A surface rich in leucine, valine and phenylalanine, with charged side chains along its rim, poses a double problem: a binder has to cover the oily parts closely while leaving the charges with partners or with water. The target here is a DUF7344 domain-containing protein from Halobacteria, and the binder is a three-helix miniprotein of 77 residues. None of these binders has been made or assayed, so every structure and every effect on binding is a prediction.

Target sequence: MLTLQYLALFEPGTTIEVRHLARVIRGVETGSPPRNVGTADYESAYNGLIQTHLPKIDQRGLIQYDERRKTVTVEESIERYIVLTTLVQFVLSTGRVV

Starting binder: SKEKEKERKKIEELEKEQKRNIKRYMENVKEYIKEFQEKTGIKLSEKEQEKFISYFKGKLESLPERGLKAAYSALAQ

Predicted structure:
Amino acid sequence: MLTLQYLALFEPGTTIEVRHLARVIRGVETGSPPRNVGTADYESAYNGLIQTHLPKIDQRGLIQYDERRKTVTVEESIERYIVLTTLVQFVLSTGRVV
Amino acid sequence: SKEKEKERKKIEELEKEQKRNIKRYMENVKEYIKEFQEKTGIKLSEKEQEKFISYFKGKLESLPERGLKAAYSALAQ
Repeated sequence: MLTLQYLALFEPGTTIEVRHLARVIRGVETGSPPRNVGTADYESAYNGLIQTHLPKIDQRGLIQYDERRKTVTVEESIERYIVLTTLVQFVLSTGRVV
Repeated sequence: SKEKEKERKKIEELEKEQKRNIKRYMENVKEYIKEFQEKTGIKLSEKEQEKFISYFKGKLESLPERGLKAAYSALAQ
């Protein structure tokens, strides 16, 4: 969910490089500057995006994932999706009857 | 250095864009709450709506600072 939440912060139509996403994800997960984090940690995050996360997010129609260019373009649907799914989580956390 | 200044400008531009988008989310959030209530039949009181809005804003705001600073702080030293 971190990948999708971060992508939701961009205006729809914005194109983001997968390299940027991998740096952000690695940075958030380590909780500190990546000065001591080797290339392997970055590439692990990068490969997880390419092989798993981005294809799934693309399949849901929330982005356009360009596998050849290694870019992601944010779709207009991402805003509505993020708000509504967060509302569901919020309601469930309050113990309300569905 | 020239590289450090270039990276700082990129981070500043990203932060500005993300702040604008969070503002846009906040301007639209009431409309999405209405849609949620209509589609699910679940009604939220004014107090519950304000709690959600505060929760959602905090969730959005936490990522730019942590993510961008962590991703680029090694380059800035």

Each mutant is built on the incumbent, the best design so far, and compared with it. Target residues are marked as such, and all others belong to the binder.

## Mutant 1

Y25->P, L63->R and L68->M together are computed to be strongly unfavorable. In helix 1, Y25 hydrogen-bonds to the backbone of target A8 and lies against target E79 and V83; proline keeps none of this and probably distorts the helix. Arginine at loop position 63 gives up the leucine's contacts with target Q5 and L9. M68 reaches target V28, but the binder shifts as a whole. The starting design remains the incumbent.

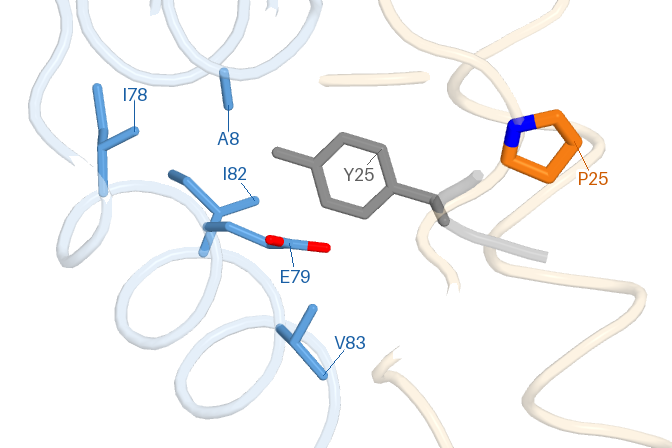
Y25->P beside target A8, E79 and V83, with the old side chain gray, the new one orange and target residues blue. Here and below, any dashes link polar atoms that lie close in one sampled model; only those that persist from model to model count as bonds in the text.

## Mutant 2

The pair Q18->K and F36->M is also computed to be strongly unfavorable. Both sit in helix 1. Methionine trades the ring's contacts with target L87, V88 and V91 for target L84 and L87, while lysine only grazes target L9, where glutamine rested. A charge beside that leucine may be costly, though these modest contact changes do not fully explain so large a drop.

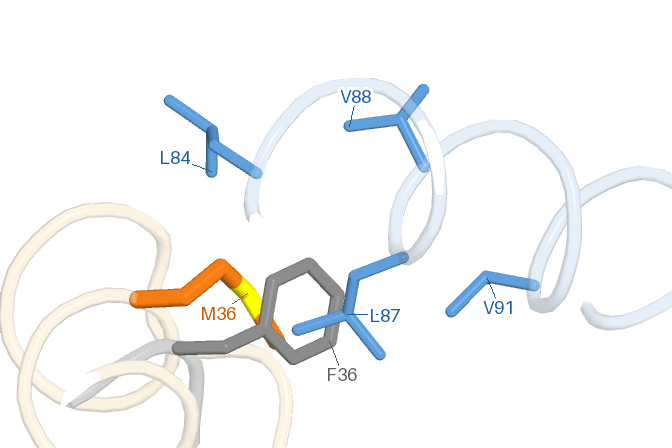
F36->M among target L84, L87, V88 and V91.

## Mutant 3

With E17->I, F36->Y and A74->G, the computed effect is about neutral. Tyrosine covers target L87, V88 and V91 just as phenylalanine does, suggesting room for a hydroxyl. Isoleucine cannot keep the hydrogen bond from E17 to target T14, and position 74 has no lasting contact either way. The incumbent stays, as it does after any tie.

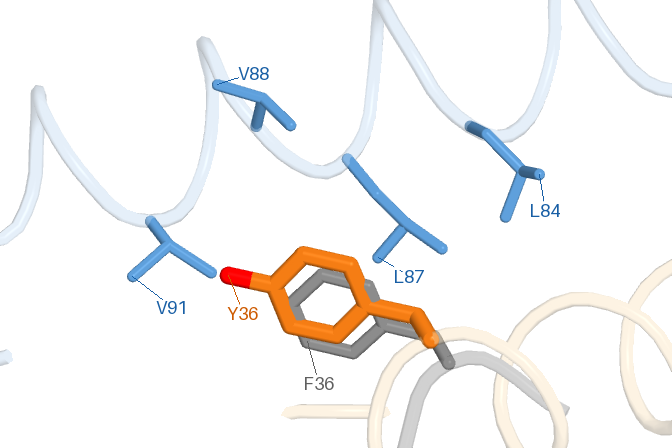
F36->Y with target L84, L87, V88 and V91.

## Mutant 4

E35->A with F36->W is computed to make little difference. Alanine removes a salt bridge to target R80, and tryptophan settles against target L84, L87 and V91. The salt bridge may be worth little, as is common where water competes for both charges, or the larger ring may offset its loss.

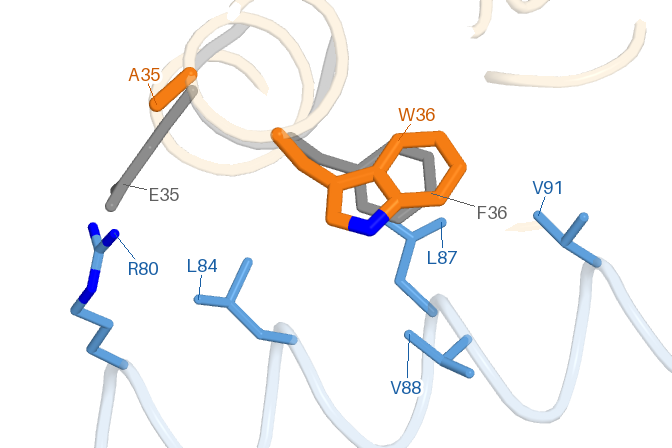
F36->W and E35->A near target R80, L84, L87 and V91.

## Mutant 5

The swaps F56->S and A70->S are computed to be highly unfavorable. From helix 2, F56 covers target I82, V83 and T86, and the small, polar serine holds none of them. Y25 also loses its hydrogen bond to target A8, so the ring may help support that part of the interface. In helix 3, position 70 leaves target G27 and only brushes target P34. The lost ring is the likelier cause, though the swaps are not separated.

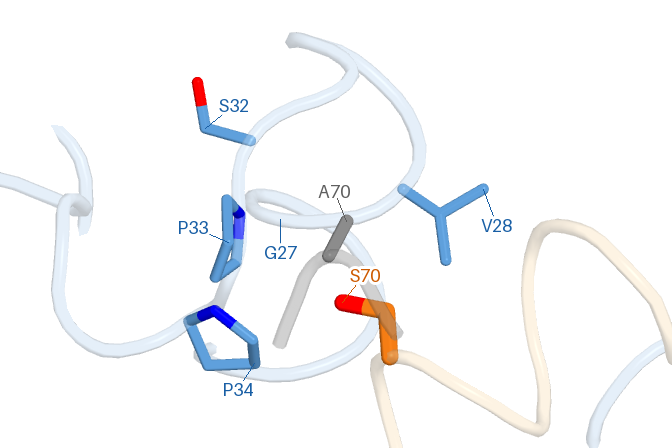
A70->S near target G27, S32 and P34.

## Mutant 6

F36->L plus A70->L comes out as neutral in the computation. L36 finds target V83, L84 and L87, so an aliphatic side chain appears able to stand in for the ring. L70 keeps target G27 and adds target S32. The hydrogen bond to target E79 passes from N28 to Y32.

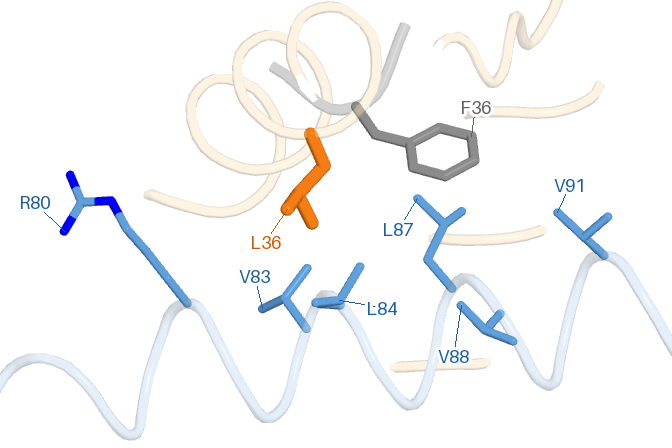
F36->L among target V83, L84, L87, V88 and V91.

## Mutant 7

Combining Q18->V, R24->K and A71->E brings no appreciable computed change. Valine makes only slight contact with target L9, and lysine drops the arginine's salt bridge to target E79. Meanwhile E71 hydrogen-bonds to target H20 and R20 pairs with target E11, which may compensate. Loosening the contact at position 18 seems tolerable here, with an uncharged replacement.

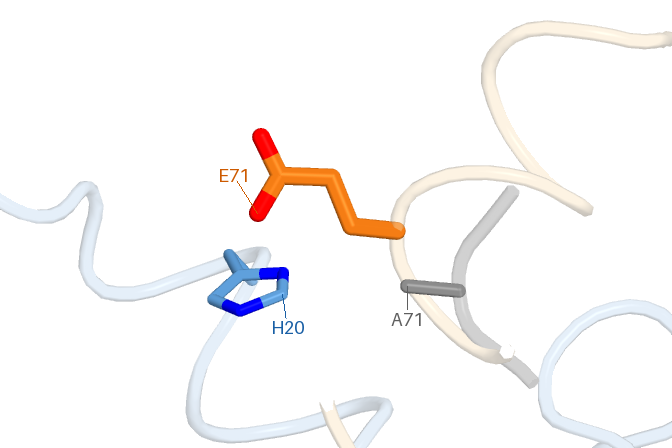
A71->E beside target H20, with the old binder laid onto the new pose.

## Mutant 8

Y32->A and F56->L are computed to be unfavorable as a pair. Alanine still meets target R80 and V83 but no longer target E79; leucine retains target V83 and T86 but misses target I82. Both swaps shrink an aromatic side chain facing the same target helix, and thinner coverage there plausibly accounts for the loss.

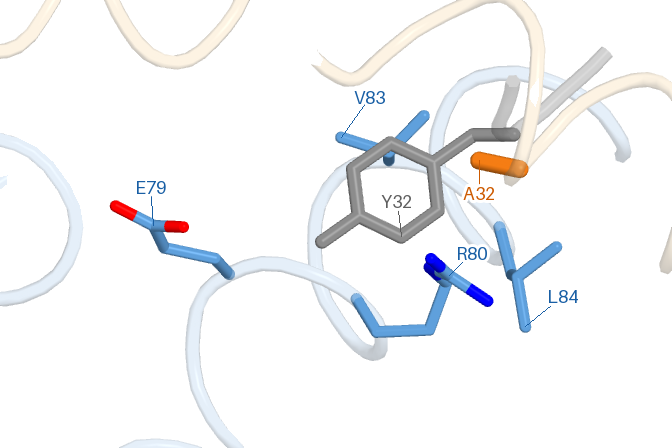
Y32->A against target E79, R80, V83 and L84.

## Mutant 9

For F36->T with S73->F, the computed result is level with the incumbent. Even threonine touches target L84 and L87, while I42 and L44 pick up target V91 and L87 respectively, perhaps filling in for the missing ring. Position 73 makes no stable contact as serine or phenylalanine.

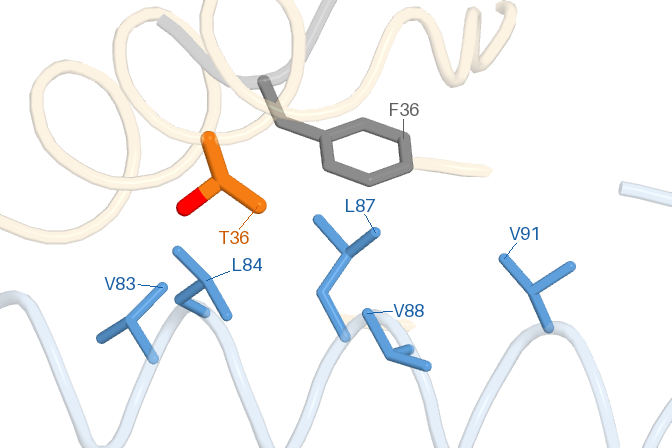
F36->T with target L84, L87, V88 and V91.

## Mutant 10

N21->T and L63->A are computed to be roughly neutral. In helix 1, threonine preserves the asparagine's hydrogen bond to the backbone of target L9, though not its contact with target E11, which now pairs with R20. Alanine at 63 leaves target Q5 and scarcely reaches target L9, so the loop appears not to need the full bulk of leucine.

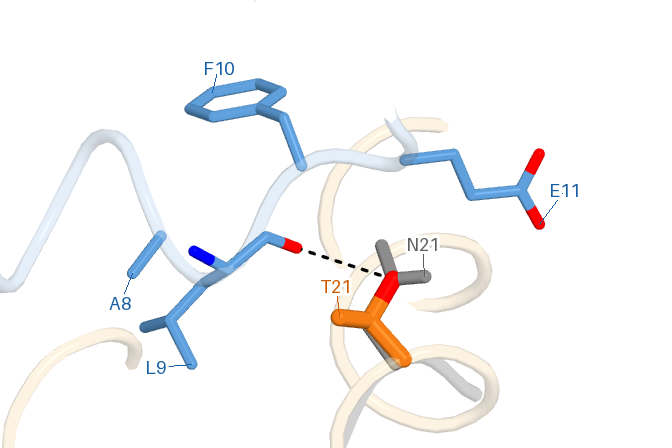
N21->T alongside target A8, L9, F10 and E11.

## Mutant 11

The set R24->Y, F52->N and L63->A is computed to be very unfavorable. Tyrosine forfeits the salt bridge to target E79. In helix 2, N52 loses target T86 and puts a polar amide against target L87 and F90, which offer it no side-chain hydrogen bonds. Earlier mutants tolerate both A63 and the loss of that salt bridge, so suspicion falls on position 52, without clearing the new tyrosine.

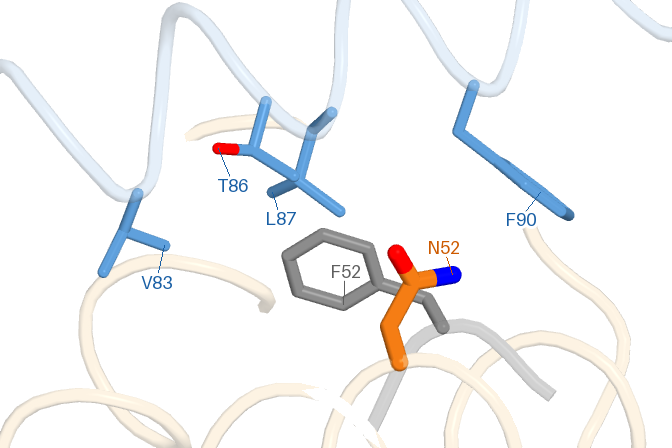
F52->N facing target V83, T86, L87 and F90.

## Mutant 12

N21->V with A71->L is computed to be favorable, and this mutant becomes the incumbent. Valine gives up the hydrogen bond to the backbone of target L9 but lies against target L9, F10 and E11. A compact nonpolar group may suit this spot because it is cheaper to remove from water than an amide. Nearby, E17 gains contact with target F10 and E11, and R20 pairs with target E11. L71 loses the alanine's contacts with target R23 and V24 and forms no lasting new ones. The contacts point toward position 21, but the swaps are untested apart and both carry forward.

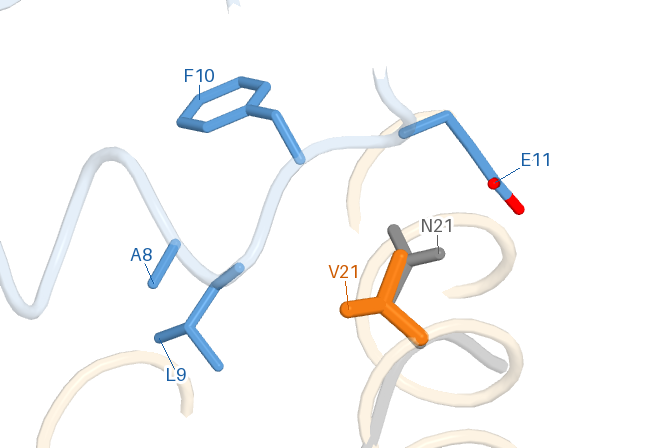
N21->V alongside target A8, L9, F10 and E11.

## Mutant 13

On the new incumbent, F56->S and Q77->L are computed to be strongly unfavorable. Serine again abandons target V83 and T86, Y25 again loses target A8, and the salt bridge from R24 to target E79 breaks. The terminal L77 merely skims target R35. Similar damage with two different companion swaps strengthens the case for a large hydrophobic residue at 56.

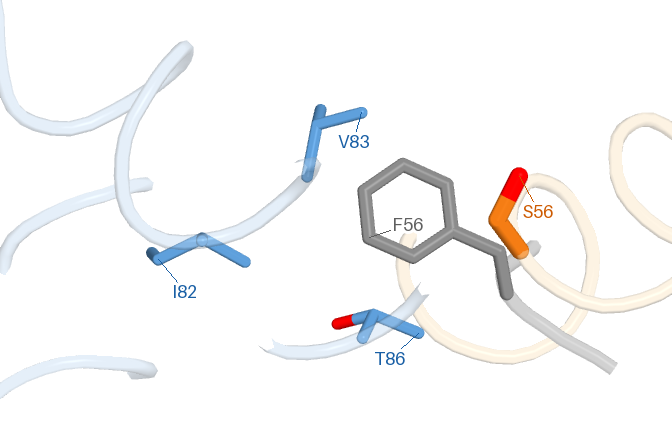
F56->S opposite target I82, V83 and T86.

## Mutant 14

Swapping L71->Y and A74->E is computed to be neither favorable nor unfavorable. Both helix 3 positions acquire partners: tyrosine rests on target H20 and R23, and glutamate forms a salt bridge with target R26. However, R20 loses target E11 and R66 loses its hydrogen bond to the backbone of target V28, so gains and losses may cancel.

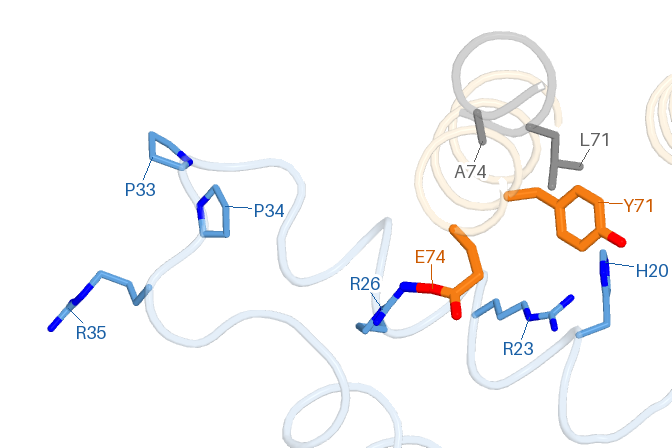
L71->Y and A74->E near target H20, R23 and R26.

## Mutant 15

V21->F, L44->P and K51->L are computed to be unfavorable by a wide margin. Despite its size, F21 touches only target E11, suggesting that it cannot fit where valine meets target L9 and F10. E17 also loses its hold on target F10 and E11. Proline removes the faint contacts of L44 with target L87, V91 and R96 and may constrain the loop, while L51 largely withdraws from target F90. Any of the three could contribute.

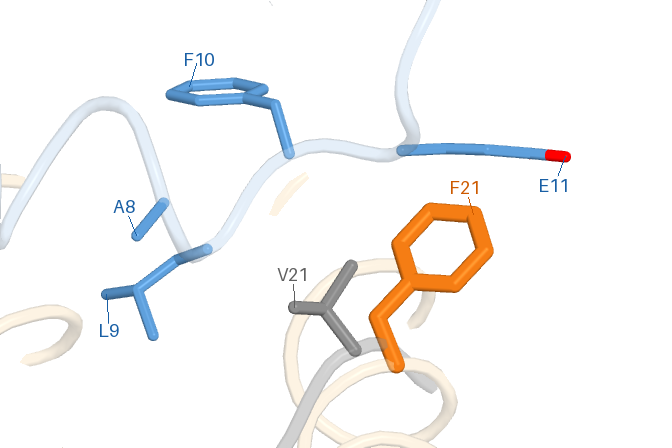
V21->F beside target A8, L9, F10 and E11.

## Mutant 16

Three tyrosines, F36->Y, K43->Y and L75->Y, are computed to be neutral overall. Y36 retains target L87, V88 and V91. Loop position 43 hydrogen-bonds to target R96 through its own backbone, which likely explains why the side chain can change. Position 75 stays without a consistent partner.

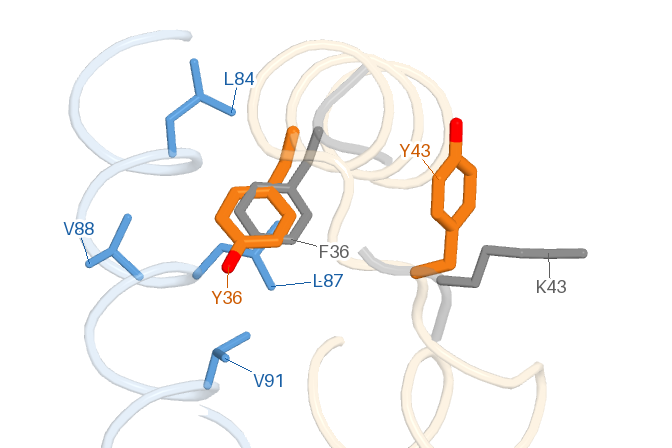
F36->Y and K43->Y, shown with target L84, L87, V88 and V91.

## Mutant 17

The mutant carrying Q18->E and K59->R is computed to be unfavorable. Arginine in helix 2 gains a hydrogen bond to target Q89, but helix 1 loosens: positions 18 and 22 leave target L9, and L14 and E17 leave target F10. Charges of both signs at 18 now accompany a loss, whereas valine does not, hinting that this hydrophobic neighborhood accommodates charge poorly.

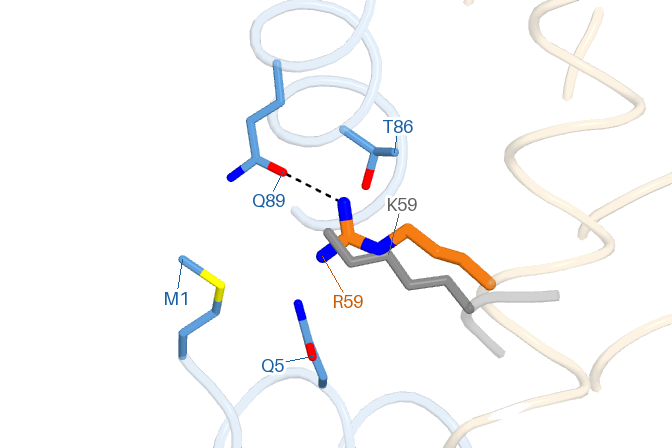
K59->R near target Q5, T86 and Q89.

## Mutant 18

Y32->N together with F52->W is computed to be severely unfavorable. In the incumbent, Y32 lies on target E79, R80 and V83, and F52 on target T86, L87 and F90. The mutant cannot be placed reliably on the target, so its contacts are unknown. Removing one ring while enlarging the other may spoil the fit along this target helix.

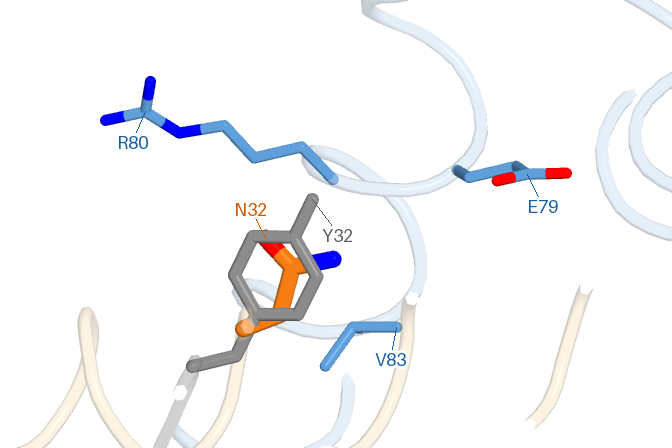
Y32->N with target E79, R80 and V83.

## Mutant 19

K51->Q, L63->V and S73->K are computed to be favorable, and all three pass into the incumbent. Glutamine keeps the contact with target F90 without the lysine's charge, and K73 has no regular partner. Valine releases target L2 but holds target Q5, Y6 and L9. Next to it, P64 now rests on target Y6 and hydrogen-bonds to it through the proline's backbone, so the shorter side chain may let the loop sit closer. F56 also regains target I82, while L14 and E17 lose target F10. No single swap can be assigned the gain.

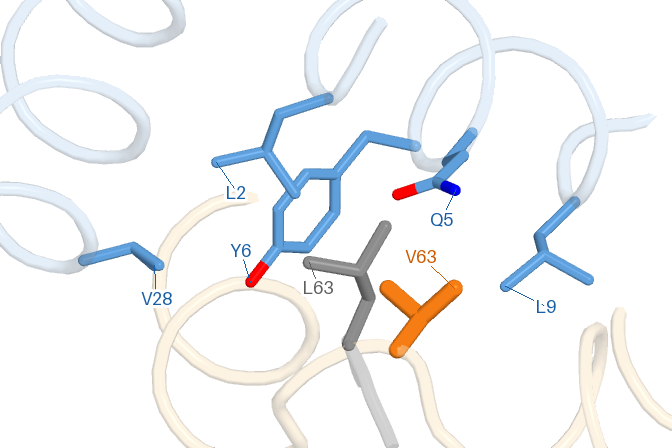
L63->V among target L2, Q5, Y6 and L9.

## What the predictions favor

The best design carries N21->V, K51->Q, L63->V, A71->L and S73->K. It is computed to be far more favorable than the start, with a confidently predicted interface.

Final binder: SKEKEKERKKIEELEKEQKRVIKRYMENVKEYIKEFQEKTGIKLSEKEQEQFISYFKGKLESVPERGLKALYKALAQ

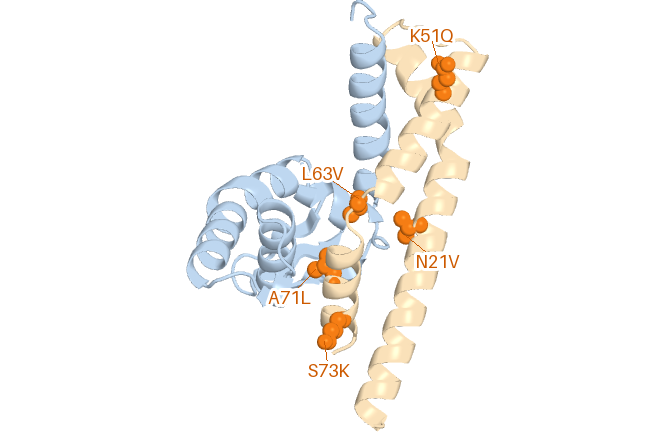
The whole final complex, with the target pale blue, the binder pale orange and side chains that differ from the start as orange spheres.

The predictions favor an aromatic core of Y25, Y32, F52 and F56 laid along the helix that bears target E79, V83, T86, L87 and F90. Every mutant that alters this core fares worse, although each carries other swaps too. Position 36 is more permissive, with tyrosine, tryptophan, leucine and threonine all appearing in neutral mutants.

Around target L9, compact nonpolar side chains are preferred, with valine at 21 and 63 and an uncharged residue at 18. In the final model, helix 3 extends this cover, placing L68 and L71 on target Y6 and F10. At the rim, R24 pairs with target E11 and E79, E35 with target R80, and E48 with target R96, but adding a polar contact does not reliably improve predicted binding.

The changes to avoid, on these predictions, are small polar residues in place of the core rings, proline at 25, a bulky ring at 21, and charge at 18 or 63 beside target L9.